# Replacements in a minibinder for a PaaI family thioesterase

The target was a PaaI family thioesterase from an Alphaproteobacteria bacterium.

Target sequence: MTDQEILAVLQQRDLKFMQYLGGGIVGANKQRQEAVMVFEPGDDLCHSGNVIQGGFLTAMLDAAMAHAVMVASDMALTPPTLELKISFLKPGLPGPHRAVGRVVRMGKTVGFLEGELYNVDDELIAKSSATARLVPAAPAS

Starting binder sequence: QVFFSSKGLTPEEELSLARVLRAAEKLEKIYPGIQFFLPALRRGDKVTFAIYLRNLKTDKEAFAYIRVPKDKTDEEIARQLDEIVRKAL

The two are predicted to dock like this:
């Protein structure tokens, strides 16, 4: 599949979890094994002090890393997460965010992934690393 | 080529998207080989257009957010898009 074909397929997925974060995929690059996602979390995802609860930032990164596997595999694999680690570098504030997911290594049964989360000012606010199980995707029928 | 999504947009928001699409189509003629992806991100009563683009000749990419308030002119939209395209030349 071309990058554009992969992107079109992923953009048609109607995931309620993704909608809750105000998010979707905007970029697919199979050669770099990357996916670019955007999110717009609102005030309702904040704890006290108008700062987004870290678990929602984690969800954005986890989604981006999973999409990177689907991009890199021509939609052949789904990658349930085994472990992930998040480094929170700056507070996440309500408004637009950009998550970049990337495959570091694709083994036979396990993938090694990383992610970067940027705020509206292109500041890096969080980084992630993950391992994921590589599971064949269900047939499209 | 210009790829976009209008799912879930109001008629007013579709007009805003149409203005961004027209600007992107003009820039595609100036910079052949640039692909634009213009998904609309909706949360509550506002829309942010995320511009992801890829230069098929250089494999460079660029990304930015565009908001289209009623008082922004077509020239301002086109200038903003041109700045994004230049990052991927």
């Amino acid at each position: 599949m071309t990058d554009q074909e992969i992107l079109a397929v992923l953009q048609q997925r109607d995931l309620k979890f993704m909608q809750y974060l105000g998010g979707g995929i905007v970029g697919a690059n199979k050669q770099r094994q990357e996916a670019v996602m955007v999110f717009e979390p609102g005030d309702d995802l904040c704890h006290s002090g108008n700062v987004i609860q870290g678990g929602f930032l984690t969800a954005m990164l986890d989604a981006a890393m999973a999409h990177a596997v689907m991009v890199a595999s021509d939609m052949a694999l789904t990658p349930p997460t085994l472990e992930l680690k998040i480094s929170f570098l700056k507070p996440g504030l309500p408004g637009p965010h950009r998550a970049v997911g990337r495959v570091v290594r694709m083994g036979k049964t396990v993938g090694f992934l990383e992610g970067e989360l940027y705020n509206v000012d292109d500041e890096l606010i969080a980084k992630s690393s993950a391992t994921a199980r590589l599971v064949p995707a269900a047939p499209a029928s | 080529q210009v790829f976009f999504s209008s799912k879930g947009l109001t008629p007013e928001e579709e007009l805003s998207l149409a203005r961004v699409l027209r600007a992107a189509e003009k820039l595609e003629k100036i910079y052949p080989g640039i692909q634009f992806f213009l998904p609309a991100l909706r949360r509550g009563d506002k829309v942010t257009f995320a511009i992801y683009l890829r230069n098929l000749k250089t494999d460079k990419e660029a990304f930015a957010y565009i908001r289209v308030p009623k008082d922004k002119t077509d020239e301002e939209i086109a200038r903003q898009l041109d700045e994004i395209v230049r990052k991927a030349l």

All structures and effects on binding described here were computed, and are best read as plausible estimates rather than measurements.

## E61R + Y65D

The first mutant reversed the charge at binder position 61 and exchanged the aromatic Y65 for an acid, both on strand 4. Neither original residue had known partners, because the starting design could not be placed reliably on the target. The mutant was predicted to associate less readily than the starting design, which remained the incumbent. Its own placement was also uncertain, so contacts offered no explanation.

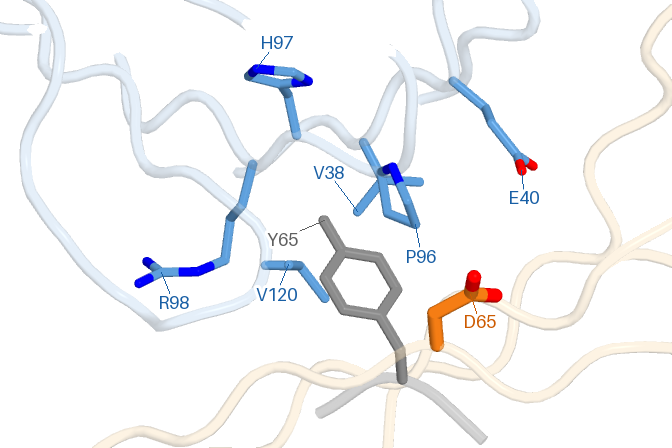
Close-up of Y65D near target V38, P96, H97 and R98, with the old side chain in gray, the new one in orange and target residues in blue. In every panel, a dashed line is a polar contact in that particular model; the discussion ignores those that don't recur across predictions.

## F63Q

This replacement put a polar amide in place of the binder's F63, a strand 4 residue with no assignable contacts. Carrying F63Q, the binder was expected to attach less firmly than the incumbent. No dependable pose emerged, but the single change suggested that the ring's bulk or hydrophobicity was useful.

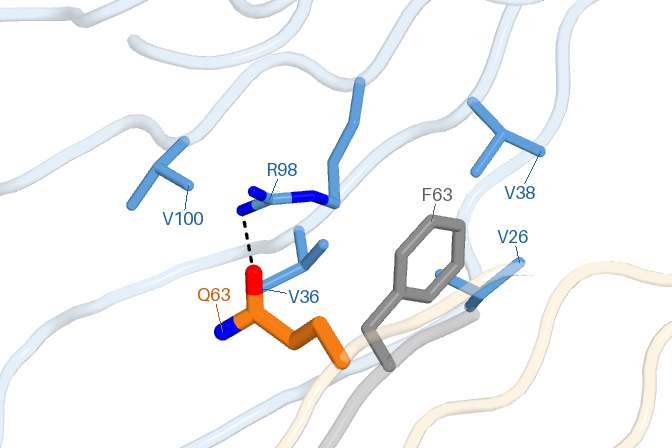
F63Q with target V26, V36, V38 and R98.

## Q35Y + K46L

Two polar binder residues with unknown partners, Q35 on strand 2 and K46 on strand 3, were made more hydrophobic. The predicted effect was to reduce binding relative to the incumbent. The docking stayed unresolved, and the loss could not be traced to either replacement.

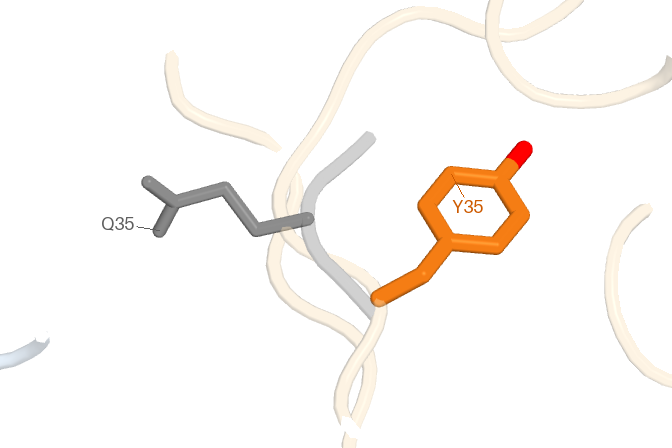
Q35Y, with the old binder laid onto the new pose and no target residue close enough to draw.

## Y65Q + R67Y

This mutant removed the ring at binder position 65 and introduced one at loop position 67. Neither original side chain had a defined contact. It was computed to associate less readily than the incumbent and found no settled position. A tyrosine at 67 apparently did not make up for the other changes in side-chain chemistry.

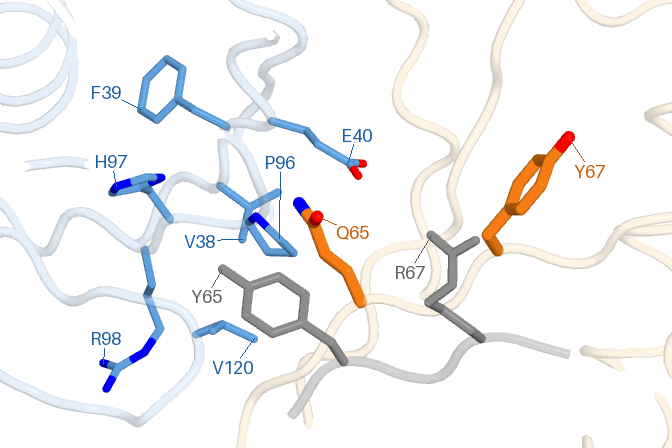
Y65Q + R67Y with target V38, E40, P96, H97 and R98.

## R54W + D59N

The binder's R54 on strand 3 and D59 on strand 4, both without established partners, gave up their charges for an indole and an amide. With this pair, attachment was predicted to be less firm than the incumbent's. No interface was resolved that could distinguish their contributions.

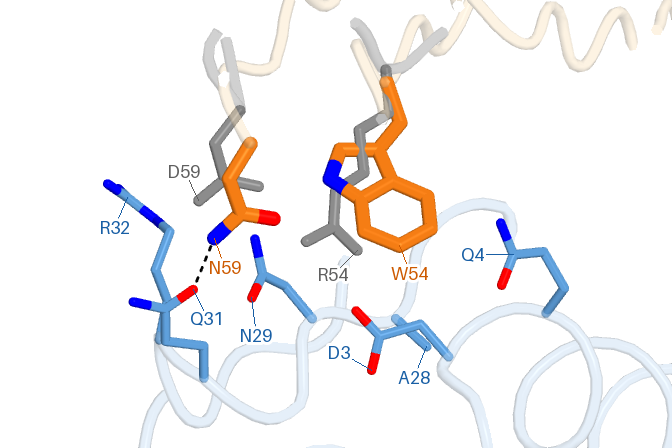
R54W + D59N with target D3, A28, N29, Q31 and R32.

## Y52K + E61R

Positive charges replaced the binder's Y52 on strand 3 and E61 on strand 4, whose contacts were undetermined. The modelled effect was a reduction in binding, again without a trustworthy pose. E61R had now appeared in two unfavorable mutants, but never alone.

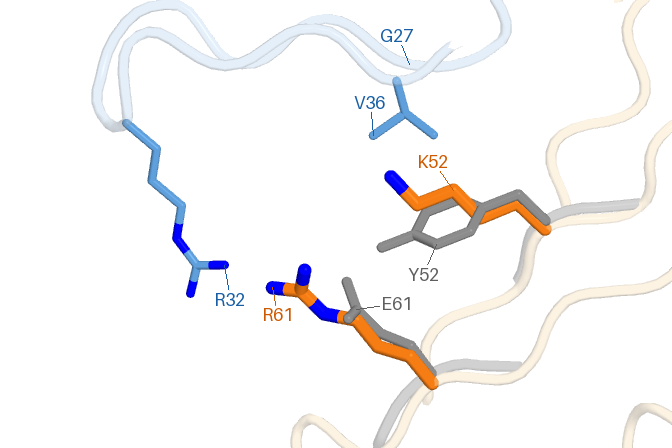
Y52K + E61R with target G27, R32 and V36, the old binder laid onto the new pose.

## L56Q + D59L

The binder's loop residue L56 became polar while nearby D59 became hydrophobic. Neither had identifiable target neighbors. The mutant was expected to associate less readily than the incumbent, and its uncertain geometry left the cause open.

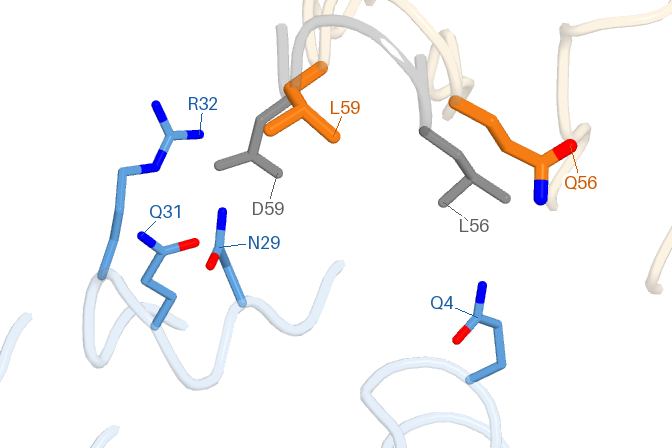
L56Q + D59L with target Q4, N29, Q31 and R32.

## F37N + R54V

Smaller side chains replaced the binder's F37 on strand 2 and R54 on strand 3, for which no contacts could be assigned. Carrying both, the binder was predicted to attach less firmly, and it still lacked a defined site. As with R54W, the loss of the arginine was confounded with a second replacement.

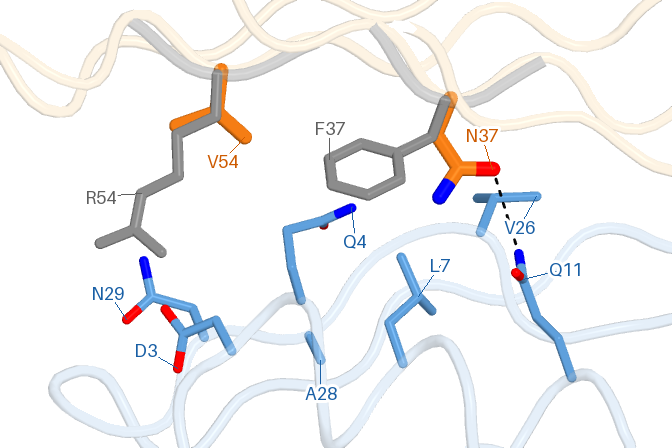
F37N + R54V with target D3, Q4, L7, A28 and N29.

## F3N + A50E

Two nonpolar binder residues with unknown partners, F3 on strand 1 and A50 on strand 3, became an amide and an acid. The computed effect was to reduce binding. Less hydrophobic surface on the sheet was a possible cause, although no reliable pose was available to support it.

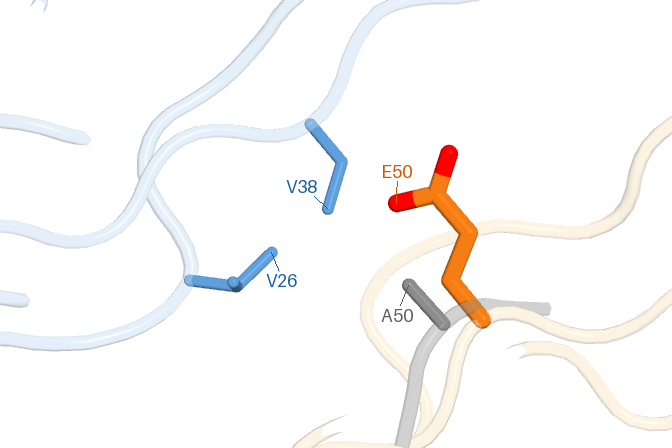
A50E with target V26 and V38.

## Q35L + D59E

This mutant made binder position 35 aliphatic and lengthened the acid at 59 by a methylene group. Neither original residue had resolved contacts. It was predicted to associate about as readily as the incumbent and was not kept. Its orientation on the target remained ambiguous.

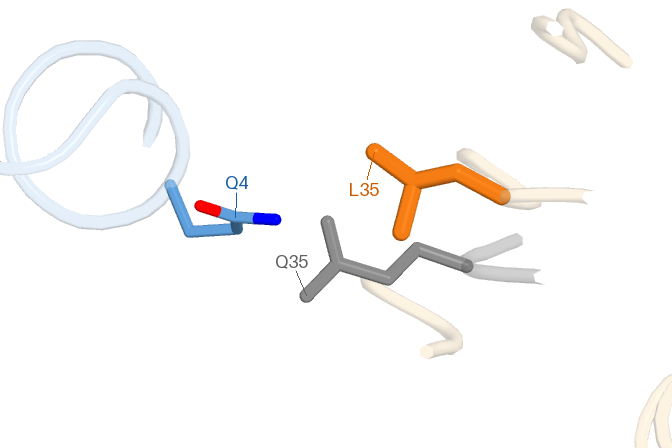
Q35L with target Q4.

## L41A

The binder's L41, on strand 2 and without known partners, was trimmed to a methyl group. Carrying L41A, the binder was expected to attach with about equal firmness, and the incumbent stayed. With neither design securely docked, the tie said little about the leucine's role in a formed interface.

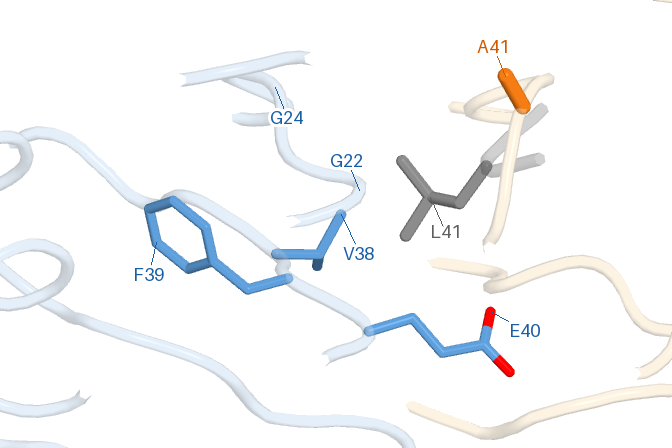
L41A with target V38, F39 and E40.

## R43K + E61K

Lysines replaced the binder's R43 on strand 2 and E61 on strand 4, neither of which had assignable contacts. The predicted effect was to reduce binding, and the pose remained doubtful. Every mutant with a positive charge at 61 had fared worse, though each carried another replacement.

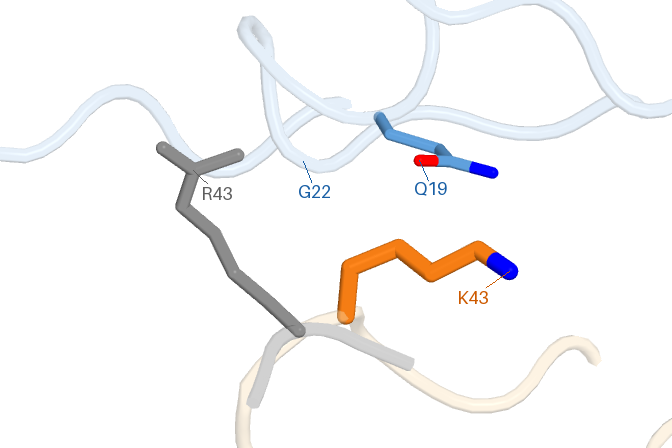
R43K with target Q19 and G22, the old binder laid onto the new pose.

## R43F

Here the binder's R43, still without defined partners, was exchanged for an aromatic residue alone. The mutant was computed to associate about as readily as the incumbent and was not carried forward. F43 did take up a definite position against target V38, E40 and P96, but those contacts brought no evident net gain.

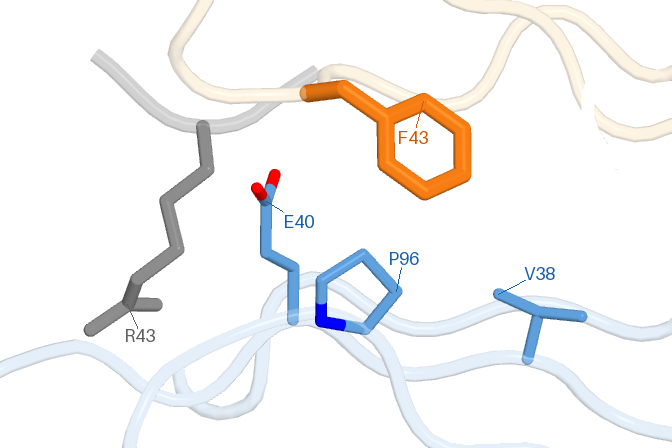
R43F with target V38, E40 and P96, the old binder laid onto the new pose.

## Y65Q

This mutant isolated the exchange of the binder's Y65, whose contacts were unknown, for glutamine. Attachment was predicted to be less firm than the incumbent's, and no credible pose appeared. Together with the earlier mutants at 65, this suggested that polar side chains were poor substitutes for the ring.

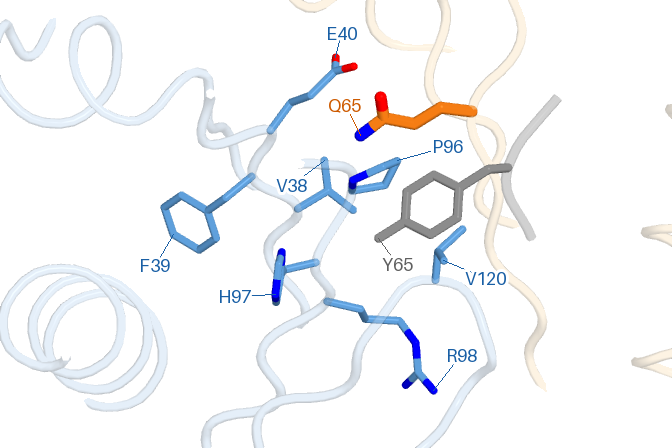
Y65Q with target V38, P96, H97 and R98.

## F37N + Y65F

The binder's F37 became an amide, while Y65 lost its hydroxyl but kept its ring. Neither had established contacts in the incumbent. The predicted effect was to improve binding, and this mutant became the incumbent.

The binder now had a defined pose. N37 hydrogen-bonded to Q4 on a target helix, and F65 lay against target V38, P96 and H97. A nonpolar ring plausibly suited the valine and proline, consistent with the poorer results for aspartate and glutamine at 65. Credit could not be divided, however: Y65F was never tested alone, and F37N had fared worse when paired with R54V.

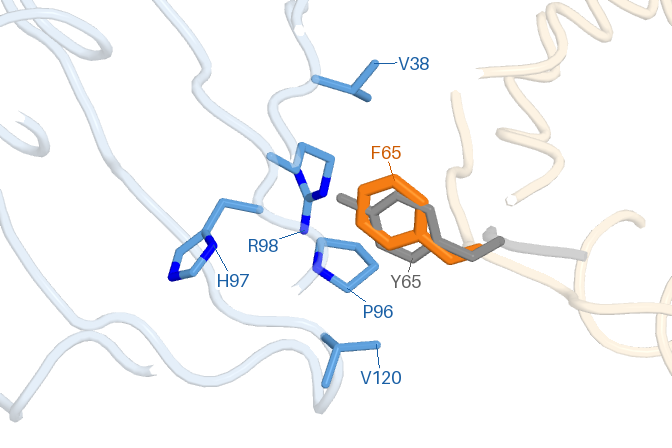
Y65F with target V38, P96, H97, R98 and V120.

## P39Y

The binder's P39, on strand 2, rested against target V26 and was replaced by tyrosine. The mutant was predicted to associate far more readily than the incumbent and took its place.

Y39 covered target G24, V26 and V38 and hydrogen-bonded to the backbone of G23. Glycines leave the main chain exposed, so this stretch of target strand probably suited a flat ring with a polar tip. Removing proline may also have regularized the binder's strand.

The interface shifted elsewhere too. Binder Q35 gained a hydrogen bond to target Q4, and binder L41 settled against target F39 and E40. Binder R43 lost a hydrogen bond to the target's Y20 backbone and a salt bridge to its D44, while binder T48 lost a hydrogen bond to target E40. The gains appeared to outweigh these losses comfortably.

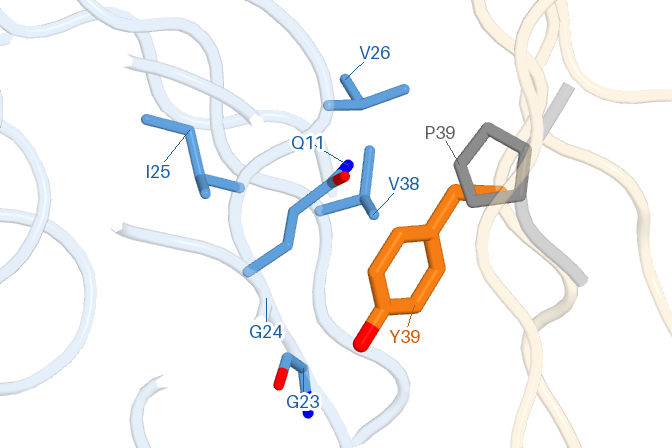
P39Y with target G23, G24, I25, V26 and V38.

## L38I + A62G

The binder's L38 on strand 2 only grazed target V26, and A62 on strand 4 made no persistent contact with the target. Carrying isoleucine and glycine at these positions, the binder was expected to attach more firmly, and both replacements were kept.

I38 still only brushed target V26, and G62 made no lasting contact, so their own contacts did not explain the gain. Elsewhere, binder D59 came to rest against target R32, and binder E61 lost a hydrogen bond to target N29. An indirect adjustment of the binder's sheet was possible, but could not be assigned to either replacement.

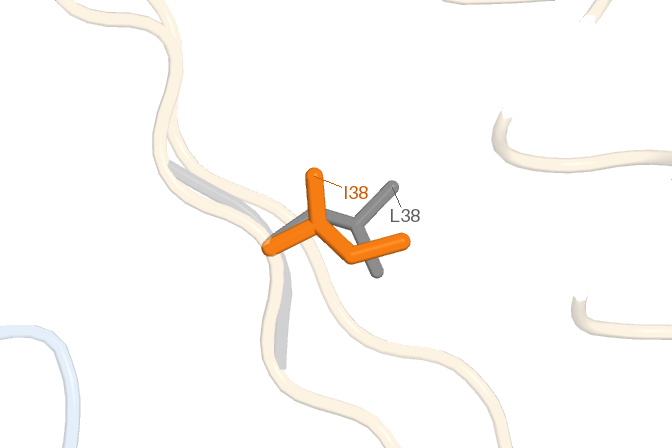
L38I, with no target residue close enough to draw.

## S5V + D59N

The binder's S5, on strand 1, made only glancing contact with target Q11. Binder D59 lay against target R32, forming a salt bridge and a backbone hydrogen bond with it. The modelled effect of replacing both was to improve binding, and the mutant became the incumbent.

V5 packed against target Q11, while N59 exchanged the interactions with target R32 for hydrogen bonds to target N29 and Q31. Binder Y39 also gained packing on target G23 and hydrogen bonds to the backbones of G23 and G24, the former of which had been seen earlier. Valine favors strands and offers more nonpolar surface than serine, and an amide can pair with other amides, so either could have helped. D59N had been unfavorable alongside R54W, and its individual value remained unknown.

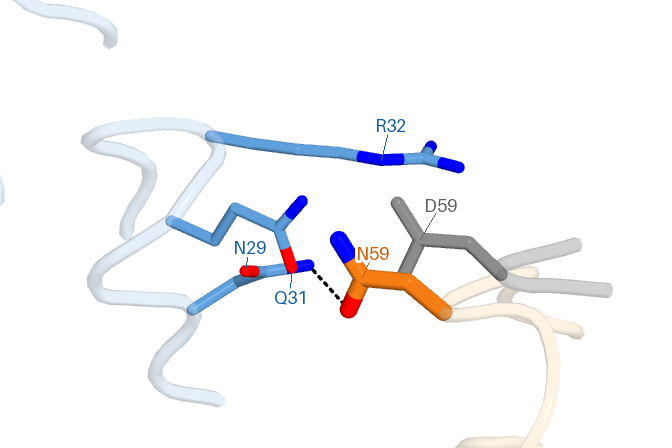
D59N with target N29, Q31 and R32.

## N37L + F63Q

The binder's N37 hydrogen-bonded to target Q4 and leaned on L7, while binder F63 sat against target V38 and R98. The mutant, with leucine and glutamine in their places, was predicted to associate far less readily than the incumbent and was discarded.

It could no longer be placed reliably on the target. Leucine could not supply the side-chain hydrogen bond, and glutamine lacked a broad face to cover the valine and the arginine's aliphatic stem. F63Q had been unfavorable alone and so probably contributed, but N37L may have done so as well.

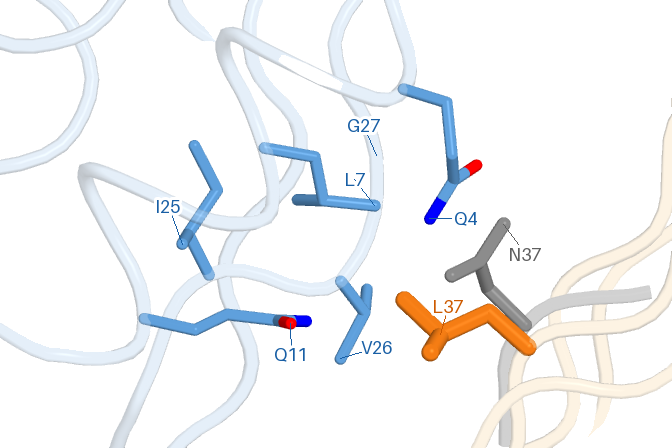
N37L with target Q4, L7, Q11 and V26.

## Final design

The best design overall carried S5V + F37N + L38I + P39Y + D59N + A62G + Y65F. It was predicted to bind far better than the starting design, through a confidently modelled interface.

Final binder sequence: QVFFVSKGLTPEEELSLARVLRAAEKLEKIYPGIQFNIYALRRGDKVTFAIYLRNLKTNKEGFAFIRVPKDKTDEEIARQLDEIVRKAL

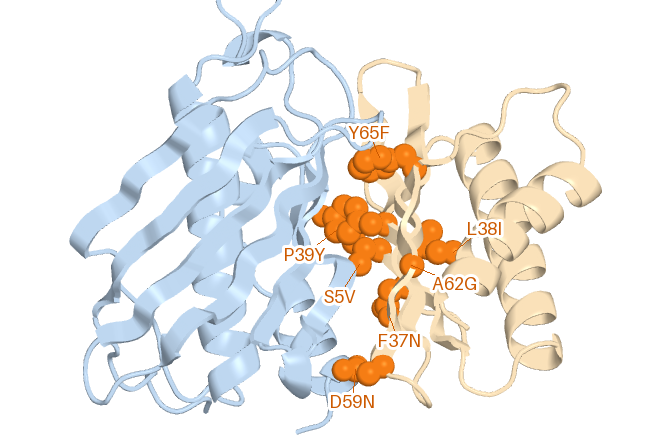
The whole final complex, with the target in pale blue, the binder in pale orange and side chains that differ from the start as orange spheres.

## What the predictions favored

The predictions favored a binder sheet that laid aromatic and aliphatic side chains across the target's strands, especially around V26 and V38. The clearest single gain came from tyrosine at binder position 39, which covered target G23 to V26 and V38 and hydrogen-bonded to the glycine backbones. Phenylalanines suited binder positions 63, against target V38 and R98, and 65, against target V38, P96, H97, R98 and V120. Binder Y52 extended this surface over target V26, G27 and V36, while binder L41, T48 and A50 filled in around target V38, F39, E40 and P96.

Polar partners were favored around this center, though their individual contributions were not established. Binder N37 bonded to target Q4, and binder N59 to target N29 and Q31. The binder's R54 and R43 formed salt bridges with target D3 and D43, respectively. Binder F3 and V5 added nonpolar contact with Q4 and Q11 on the target's first helix.

The predictions argued most directly against proline at binder position 39 and glutamine at 63 or 65. Paired replacements also cautioned against acids at 50 or 65, lysine at 52, leucine at 37 and removal of R54. Binder E61 hydrogen-bonded to target N29 in the final model but sat near the like-charged target E34. Even so, no mutant with a positive charge at 61 was favored, although all were tested before a pose was established.